User: My starting design is an antibody Fv against an AsnC/Lrp ligand binding domain-containing transcription regulator from Actinomycetes.

Target: MIRGFYTDLDPVAVGLPLQAMIAVNLQSSARGRIRNFIQQIRRKPQVMDVYFLAGPDDFILHVAARDTEDLRSFVVENLNADADVAGTQTSLIFEHLRGAAPL

Starting design: VH: EVQLVQSGAEVKKPGASVKVSCKASGYSILNHYIHWVRQAPGQGLEWIGGISPFNGKAVYRRKFQGRVTMTADTSTSTVYMELSSLRSEDTAVYYCAREHKGGKFDVWGQGTLVTVSS VL: DVQVTQSPSSLSASVGDRVTITCRSSQSIDDDDYFNSLSWYLHKPGKAPQLLIYEISERASGVPDRFSGSGSGTDFTLTISSLQPEDFATYYCMQYYGDIPTFGQGTKVEIK

Modelled complex:
Amino acid sequence: MIRGFYTDLDPVAVGLPLQAMIAVNLQSSARGRIRNFIQQIRRKPQVMDVYFLAGPDDFILHVAARDTEDLRSFVVENLNADADVAGTQTSLIFEHLRGAAPL
Amino acid sequence: EVQLVQSGAEVKKPGASVKVSCKASGYSILNHYIHWVRQAPGQGLEWIGGISPFNGKAVYRRKFQGRVTMTADTSTSTVYMELSSLRSEDTAVYYCAREHKGGKFDVWGQGTLVTVSS
Amino acid sequence: DVQVTQSPSSLSASVGDRVTITCRSSQSIDDDDYFNSLSWYLHKPGKAPQLLIYEISERASGVPDRFSGSGSGTDFTLTISSLQPEDFATYYCMQYYGDIPTFGQGTKVEIK
């Protein structure tokens, strides 16, 4: 069954050549604010997707940035500076390839 | 020190346009929305719209849709608000403000008086 | 469209008084589907607005202890426990819902 068709935008073509996955862990005391955190981070223009996880990390953020300083500034100001964030781990995406059966 | 410094006062005739600038310093403008808020004489604060300097995307209050344009120049760390088809009721002090975590407007520009008179 | 209403529109009080300003919104803060936040601002003639309280009850940096915020649902309160001469100003609540902030109409606090 076909679930739909979509346009695959190239971040480099729109001036965002750098992509990363950022694993985020929240402080245990932030439990009552988890939904507000999700809604706030989704509003950030660098954030392409948010994945709420089962397992050792709470979230993975898929972000796009203009360069490494833009990415570092995003992590520092939006994540490390947030008292509700216990830690982050950033993994640069060198290449993103879609699988043969997307969706 | 984080600062927002706005352009000077303007006097305009009805039907003209005005473009107010807001220059940011002390932080990276790419990580924060900038909002525009005005106060007409005898009135309260009124939100006009906001822009992300990161991607230039703006959201406007419906009342201003079609008359307001917000833009950003990241190379000069400056945001602009242009309001067209000016009317006498657009006479106000216009403020820019930085949005920070929690949806708070933590830093404000000094304000720009725009006077619209015949 | 979110509507935000403050009460009273103005008040007069003496230095040392406890002052209470209320803010009512047509949109509950308990809606988890969108970003939702409530903040308070002070505005004096000829000066830029100043943040006092964010996220209902958190004091901004440098804001004195006499300012406190509380509330839930659609009803919120700013309290000044002991009014000082510098607190003469107009106070605004603002609800941020989704992508749209909405200011209340303001409450003018006059000393004496």
């Amino acid at each position: 069954m076909i679930r739909g068709f979509y346009t695959d935008l190239d971040p480099v073509a729109v001036g965002l050549p750098l992509q990363a996955m950022i694993a985020v862990n929240l402080q245990s005391s932030a439990r009552g604010r988890i939904r507000n955190f999700i809604q706030q981070i989704r509003r950030k223009p660098q954030v392409m997707d948010v994945y709420f996880l089962a397992g050792p990390d709470d979230f993975i953020l898929h972000v796009a940035a203009r360069d490494t300083e833009d990415l570092r500034s995003f992590v520092v100001e939006n994540l490390n500076a947030d008292a509700d964030v216990a830690g982050t781990q950033t993994s640069l995406i060198f290449e993103h390839l879609r699988g043969a059966a997307p969706l | 020190e984080v600062q927002l410094v706005q352009s000077g006062a303007e006097v305009k005739k009805p039907g003209a346009s005005v473009k107010v600038s807001c220059k940011a310093s002390g932080y990276s403008i790419l990580n924060h929305y900038i909002h525009w808020v005005r106060q007409a004489p005898g009135q309260g604060l009124e939100w006009i719209g906001g822009i992300s300097p990161f991607n230039g995307k703006a959201v406007y209050r419906r009342k201003f849709q079609g008359r307001v344009t917000m833009t950003a120049d990241t190379s000069t760390s400056t945001v602009y608000m242009e309001l067209s088809s000016l009317r006498s009721e657009d006479t106000a002090v216009y403020y820019c403000a930085r949005e920070h975590k929690g949806g708070k407007f933590d830093v404000w520009g000094q304000g720009t008086l725009v006077t619209v008179s015949s | 469209d979110v509507q935000v209403t403050q009460s009273p529109s103005s008040l007069s009080a003496s230095v040392g008084d406890r002052v209470t300003i209320t803010c009512r919104s047509s949109q509950s803060i308990d809606d988890d589907d969108y970003f939702n936040s409530l903040s308070w601002y002070l505005h004096k003639p000829g000066k830029a607005p100043q943040l006092l309280i964010y996220e209902i009850s958190e004091r901004a940096s440098g804001v004195p202890d006499r300012f406190s915020g509380s509330g839930s649902g659609t009803d919120f309160t700013l309290t000044i426990s002991s009014l000082q001469p510098e607190d003469f100003a107009t106070y605004y609540c603002m609800q941020y819902y989704g992508d749209i902030p909405t200011f209340g109409q303001g409450t003018k606090v006059e000393i004496k």

How does it sit?

Expert: I mark antibody residues HC (heavy chain) or LC (light chain), numbered sequentially along each. Target Arg43 is a hub, forming salt bridges with HC Glu99 and LC Asp99 amid the rings of HC Tyr33, LC Phe35 and LC Tyr96. CDR-H1 hydrogen-bonds to target Gln46, Ser73 and Glu77, HC Phe54 rests on target Leu16, Pro45 and Gln46, and HC Lys101 pairs with target Asp82. All structures and outcomes here are computed predictions, untested by experiment.

User: What about HC phenylalanine 54 to histidine, HC glycine 103 to arginine and LC aspartate 33 to glycine together?

Expert: That mutant ranks far worse, with no reliable pose. HC Gly103 and LC Asp33 only graze the target, whereas HC Phe54 covers a partly nonpolar patch. Histidine may suit that patch poorly, but the swaps cannot be judged separately.

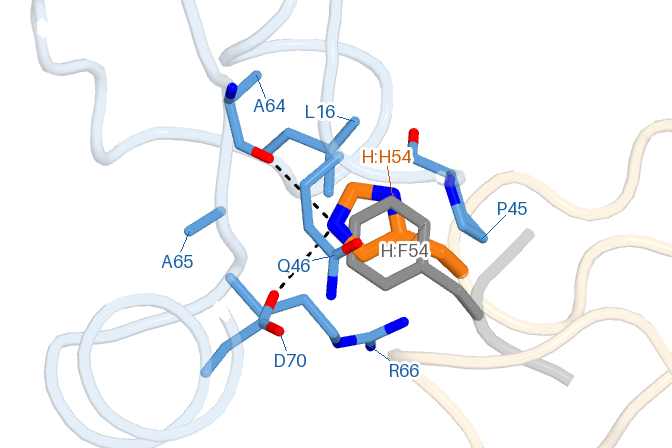
HC phenylalanine 54 to histidine near target Leu16, Pro45 and Gln46, with the old side chain gray, the new orange and target residues blue. Throughout, dashed lines are the polar contacts of just the one model drawn; the discussion ignores those that don't recur across predictions.

User: And LC tyrosine 96 to proline?

Expert: The calculation strongly disfavors it. This CDR-L3 tyrosine lies against target Arg43 and hydrogen-bonds to it. The mutant cannot be placed confidently; proline removes both ring and hydroxyl and may distort the loop.

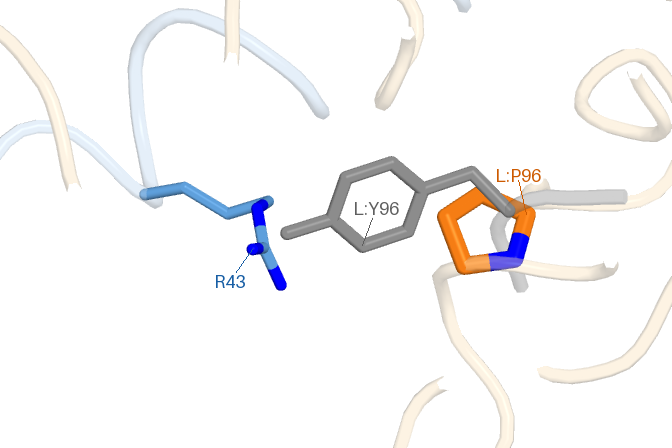
LC tyrosine 96 to proline beside target Arg43.

User: How about HC phenylalanine 54 to histidine with HC glycine 102 to serine and LC tyrosine 34 to phenylalanine?

Expert: It scores below the start, and its pose is uncertain. HC Gly102 and LC Tyr34 originally just brush target Gln40 and Gln39, respectively. Losing the HC Phe54 packing is again plausible, but again that swap has company.

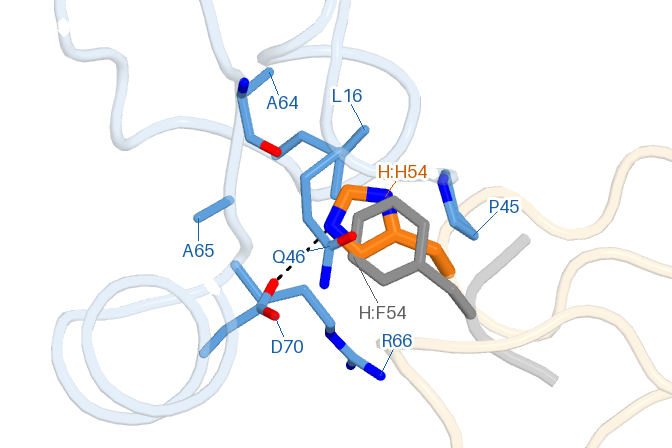
HC phenylalanine 54 to histidine beside target Leu16, Pro45 and Gln46.

User: What does HC glycine 102 to threonine do alone?

Expert: It ranks worse, without a dependable pose. The glycine hardly meets target Gln40, so CDR-H3 may need its smallness or flexibility more than any contact.

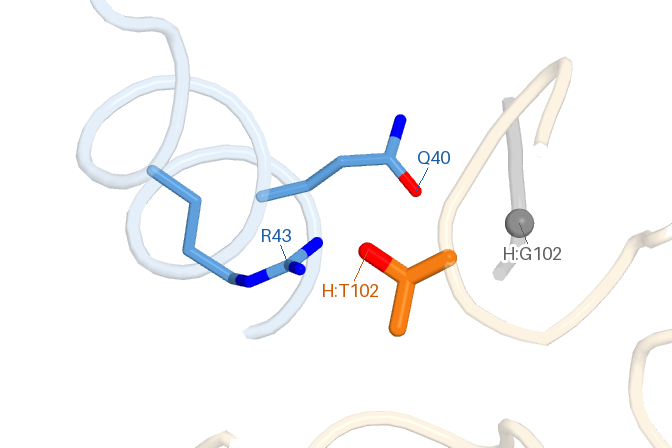
HC glycine 102 to threonine, overlaid on the earlier pose, near target Gln40 and Arg43.

User: LC phenylalanine 35 to leucine?

Expert: It comes out far behind in the prediction. The CDR-L1 ring lies across target Gln39, Gln40 and Arg43. Leucine yields no trustworthy pose, suggesting that being hydrophobic is not enough here.

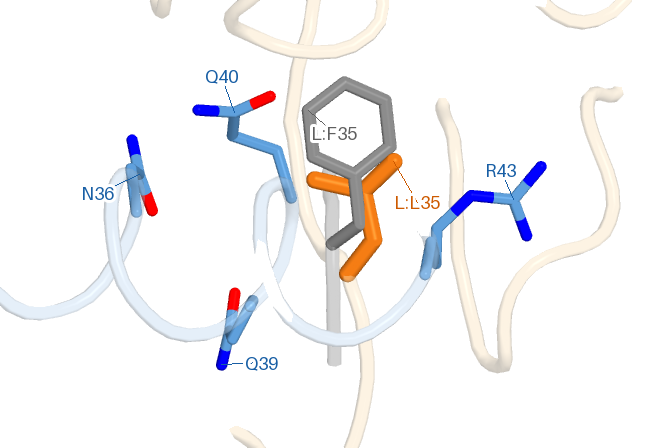
LC phenylalanine 35 to leucine near target Gln39, Gln40 and Arg43.

User: And LC phenylalanine 35 to glutamine?

Expert: This also ranks far worse, with its placement unresolved. A flexible polar amide may be a poor substitute for the ring's packing. The start remains the working design.

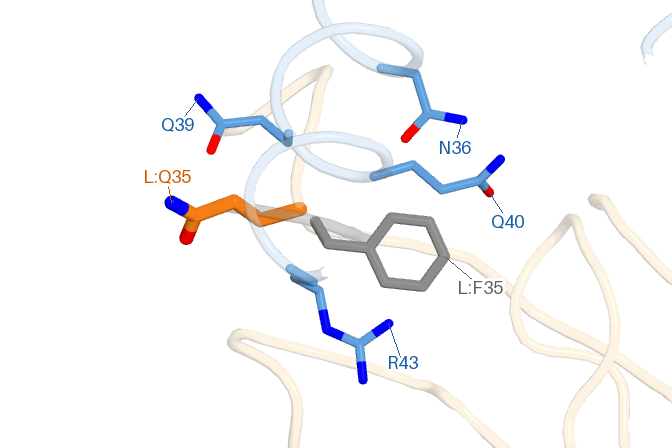
LC phenylalanine 35 to glutamine, overlaid on the earlier pose, near target Gln39, Gln40 and Arg43.

User: What about HC histidine 32 to phenylalanine?

Expert: It ranks better and becomes the working design. This CDR-H1 position trades a hydrogen bond to target Glu77 for packing against it. The HC Ser28 backbone now bonds to that glutamate and HC Asn31 to the backbone of target Ser73, while HC Thr74 loses its bond to target Arg66. The loop seems to settle better against the helix.

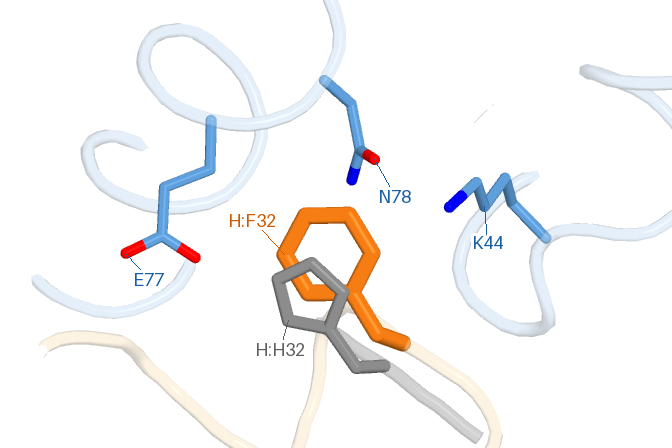
HC histidine 32 to phenylalanine near target Lys44, Glu77 and Asn78.

User: HC serine 28 to histidine?

Expert: It is predicted to be harmless, ranking about level, so serine stays. Histidine keeps the backbone bond to target Glu77 and adds packing and hydrogen bonds with target Asp70 and Ser73. These contacts do not explain the lack of gain.

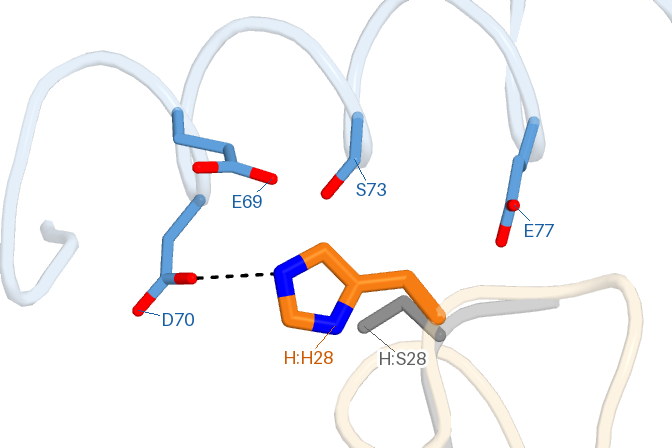
HC serine 28 to histidine near target Asp70, Ser73 and Glu77.

User: And LC phenylalanine 35 to valine?

Expert: The calculation favors it, and it is carried forward. Valine still meets target Gln39, Gln40 and Arg43. The HC His100 backbone gains a hydrogen bond to target Lys44, while HC Lys101 stops packing against target Asp82. Given the leucine and glutamine results, valine's compact, beta-branched shape may be what fits.

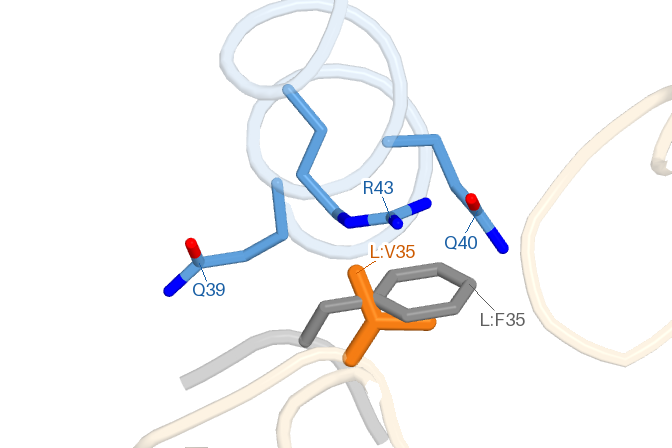
LC phenylalanine 35 to valine near target Gln39, Gln40 and Arg43.

User: How about HC serine 28 to asparagine?

Expert: It scores above the working design and is kept. Asparagine adds hydrogen bonds to target Asp70 and Ser73 while retaining the backbone bond to target Glu77, and the HC Asn31 backbone now bonds to target Asn78. Histidine reaches the same partners as asparagine, so the smaller amide perhaps does so with better geometry.

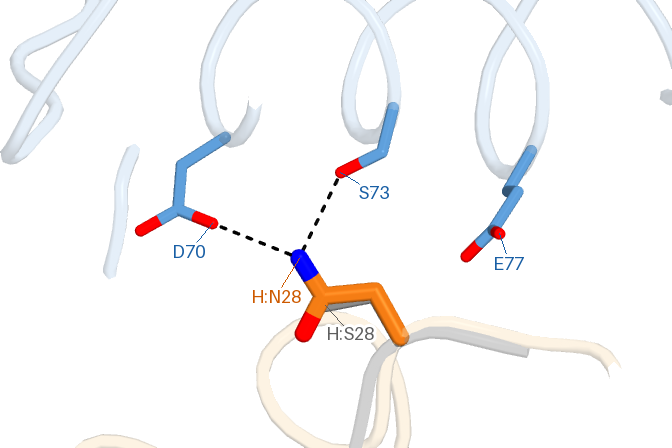
HC serine 28 to asparagine near target Asp70, Ser73 and Glu77.

User: What about LC serine 37 to tyrosine, LC tyrosine 96 to phenylalanine and LC aspartate 99 to tyrosine?

Expert: The mutant comes out ahead in the prediction, and all three join the working design. Where serine has no steady contact, LC Tyr37 lies against target Asn36 and Gln39 and hydrogen-bonds to the backbone of target Asn36 and Gln40. LC Phe96 loses the hydrogen bond to target Arg43 and scarcely reaches it. LC Tyr99 exchanges a salt bridge for packing against that arginine and target Gln39, whose backbone it also bonds. Broader coverage of the helix may outweigh the losses, though no single swap can take credit.

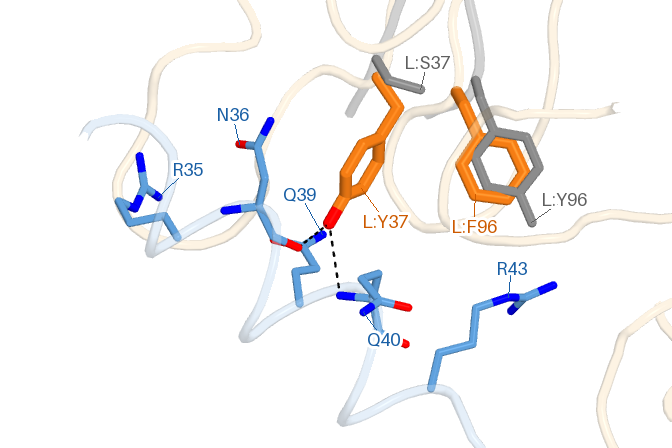
LC serine 37 to tyrosine and LC tyrosine 96 to phenylalanine near target Asn36, Gln39, Gln40 and Arg43.

User: HC lysine 101 to isoleucine?

Expert: It is predicted to be very harmful. This CDR-H3 lysine forms salt bridges with target Asp82 and Asp84, despite sitting near positively charged target Arg33. Isoleucine instead nestles among target Phe37, Gln40, Ile41, Lys44 and Asn78, and backbone hydrogen bonds from HC Asn31, HC His100 and LC Asp31 disappear. The packing apparently cannot replace the charge pairing.

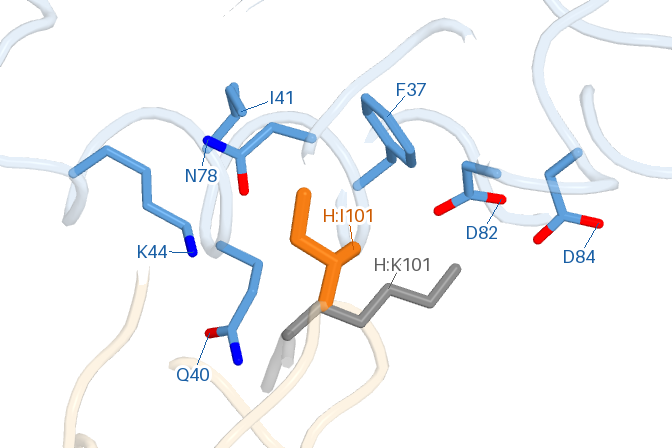
HC lysine 101 to isoleucine near target Phe37, Ile41, Asp82 and Asp84.

User: And HC asparagine 31 to serine, LC aspartate 33 to leucine and LC tyrosine 37 to histidine?

Expert: Together they score far below the working design. HC Ser31 hydrogen-bonds to target Gln46 and Asn78 but lacks asparagine's links to target Lys44, Ser73 and Glu77. LC His37 bonds to target Asn36 without tyrosine's packing. LC Leu33 gains a backbone bond to target Gln39, which aspartate only skims. The thinner network probably matters, but the blame cannot be apportioned.

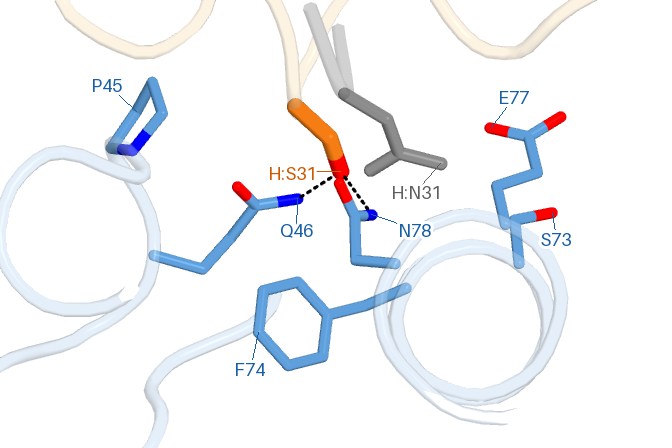
HC asparagine 31 to serine near target Gln46, Ser73, Glu77 and Asn78.

User: What does HC glutamate 99 to histidine do?

Expert: It ranks far worse, and no convincing pose emerges. Glutamate supplies the working design's remaining salt bridge to target Arg43, which a mostly neutral histidine is unlikely to replace.

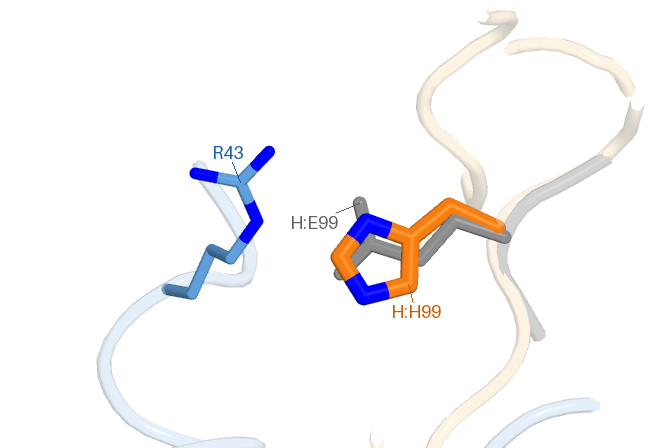
HC glutamate 99 to histidine, overlaid on the earlier pose, beside target Arg43.

User: HC phenylalanine 54 to tyrosine?

Expert: The calculation disfavors it, so phenylalanine stays. Tyrosine keeps the CDR-H2 packing and adds hydrogen bonds to target Arg66 and Asp70. However, HC Asn28 loses its bond to that aspartate, HC Leu30 its backbone bond to target Gln46, and HC Tyr33 its packing against target Pro45. The hydroxyl may compete with CDR-H1 and displace it.

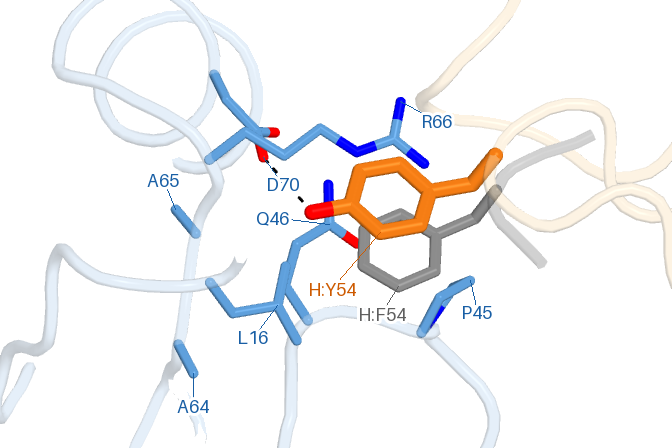
HC phenylalanine 54 to tyrosine near target Leu16, Pro45, Gln46, Arg66 and Asp70.

User: Which design is best overall, and what does this target want?

Expert: The working design with HC Asn28, HC Phe32, LC Val35, LC Tyr37, LC Phe96 and LC Tyr99 ranks far better than the start and has a confidently predicted interface.

Final design: VH: EVQLVQSGAEVKKPGASVKVSCKASGYNILNFYIHWVRQAPGQGLEWIGGISPFNGKAVYRRKFQGRVTMTADTSTSTVYMELSSLRSEDTAVYYCAREHKGGKFDVWGQGTLVTVSS VL: DVQVTQSPSSLSASVGDRVTITCRSSQSIDDDDYVNYLSWYLHKPGKAPQLLIYEISERASGVPDRFSGSGSGTDFTLTISSLQPEDFATYYCMQFYGYIPTFGQGTKVEIK

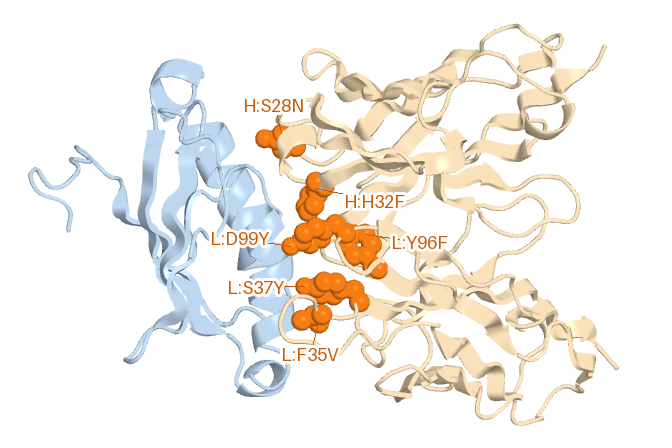
The whole final complex, with the target pale blue, the binder pale orange and side chains that differ from the start as orange spheres.

The predictions favor complementary charges in CDR-H3: HC Glu99 for target Arg43, and HC Lys101 for target Asp82 and Asp84. Along the target helix from Asp70 to Asn78, they favor short hydrogen-bonding amides at HC 28 and 31 and a nonpolar ring at HC 32, with phenylalanine at HC 54 over target Leu16 and Pro45. Along the target helix from Arg35 to Arg43, they favor compact LC Val35 and, as a set, LC Tyr37, LC Phe96 and LC Tyr99.

They disfavor removing either CDR-H3 charge, proline at LC 96, threonine at HC 102, leucine or glutamine at LC 35, and tyrosine at HC 54, where new contacts come at the expense of neighboring ones.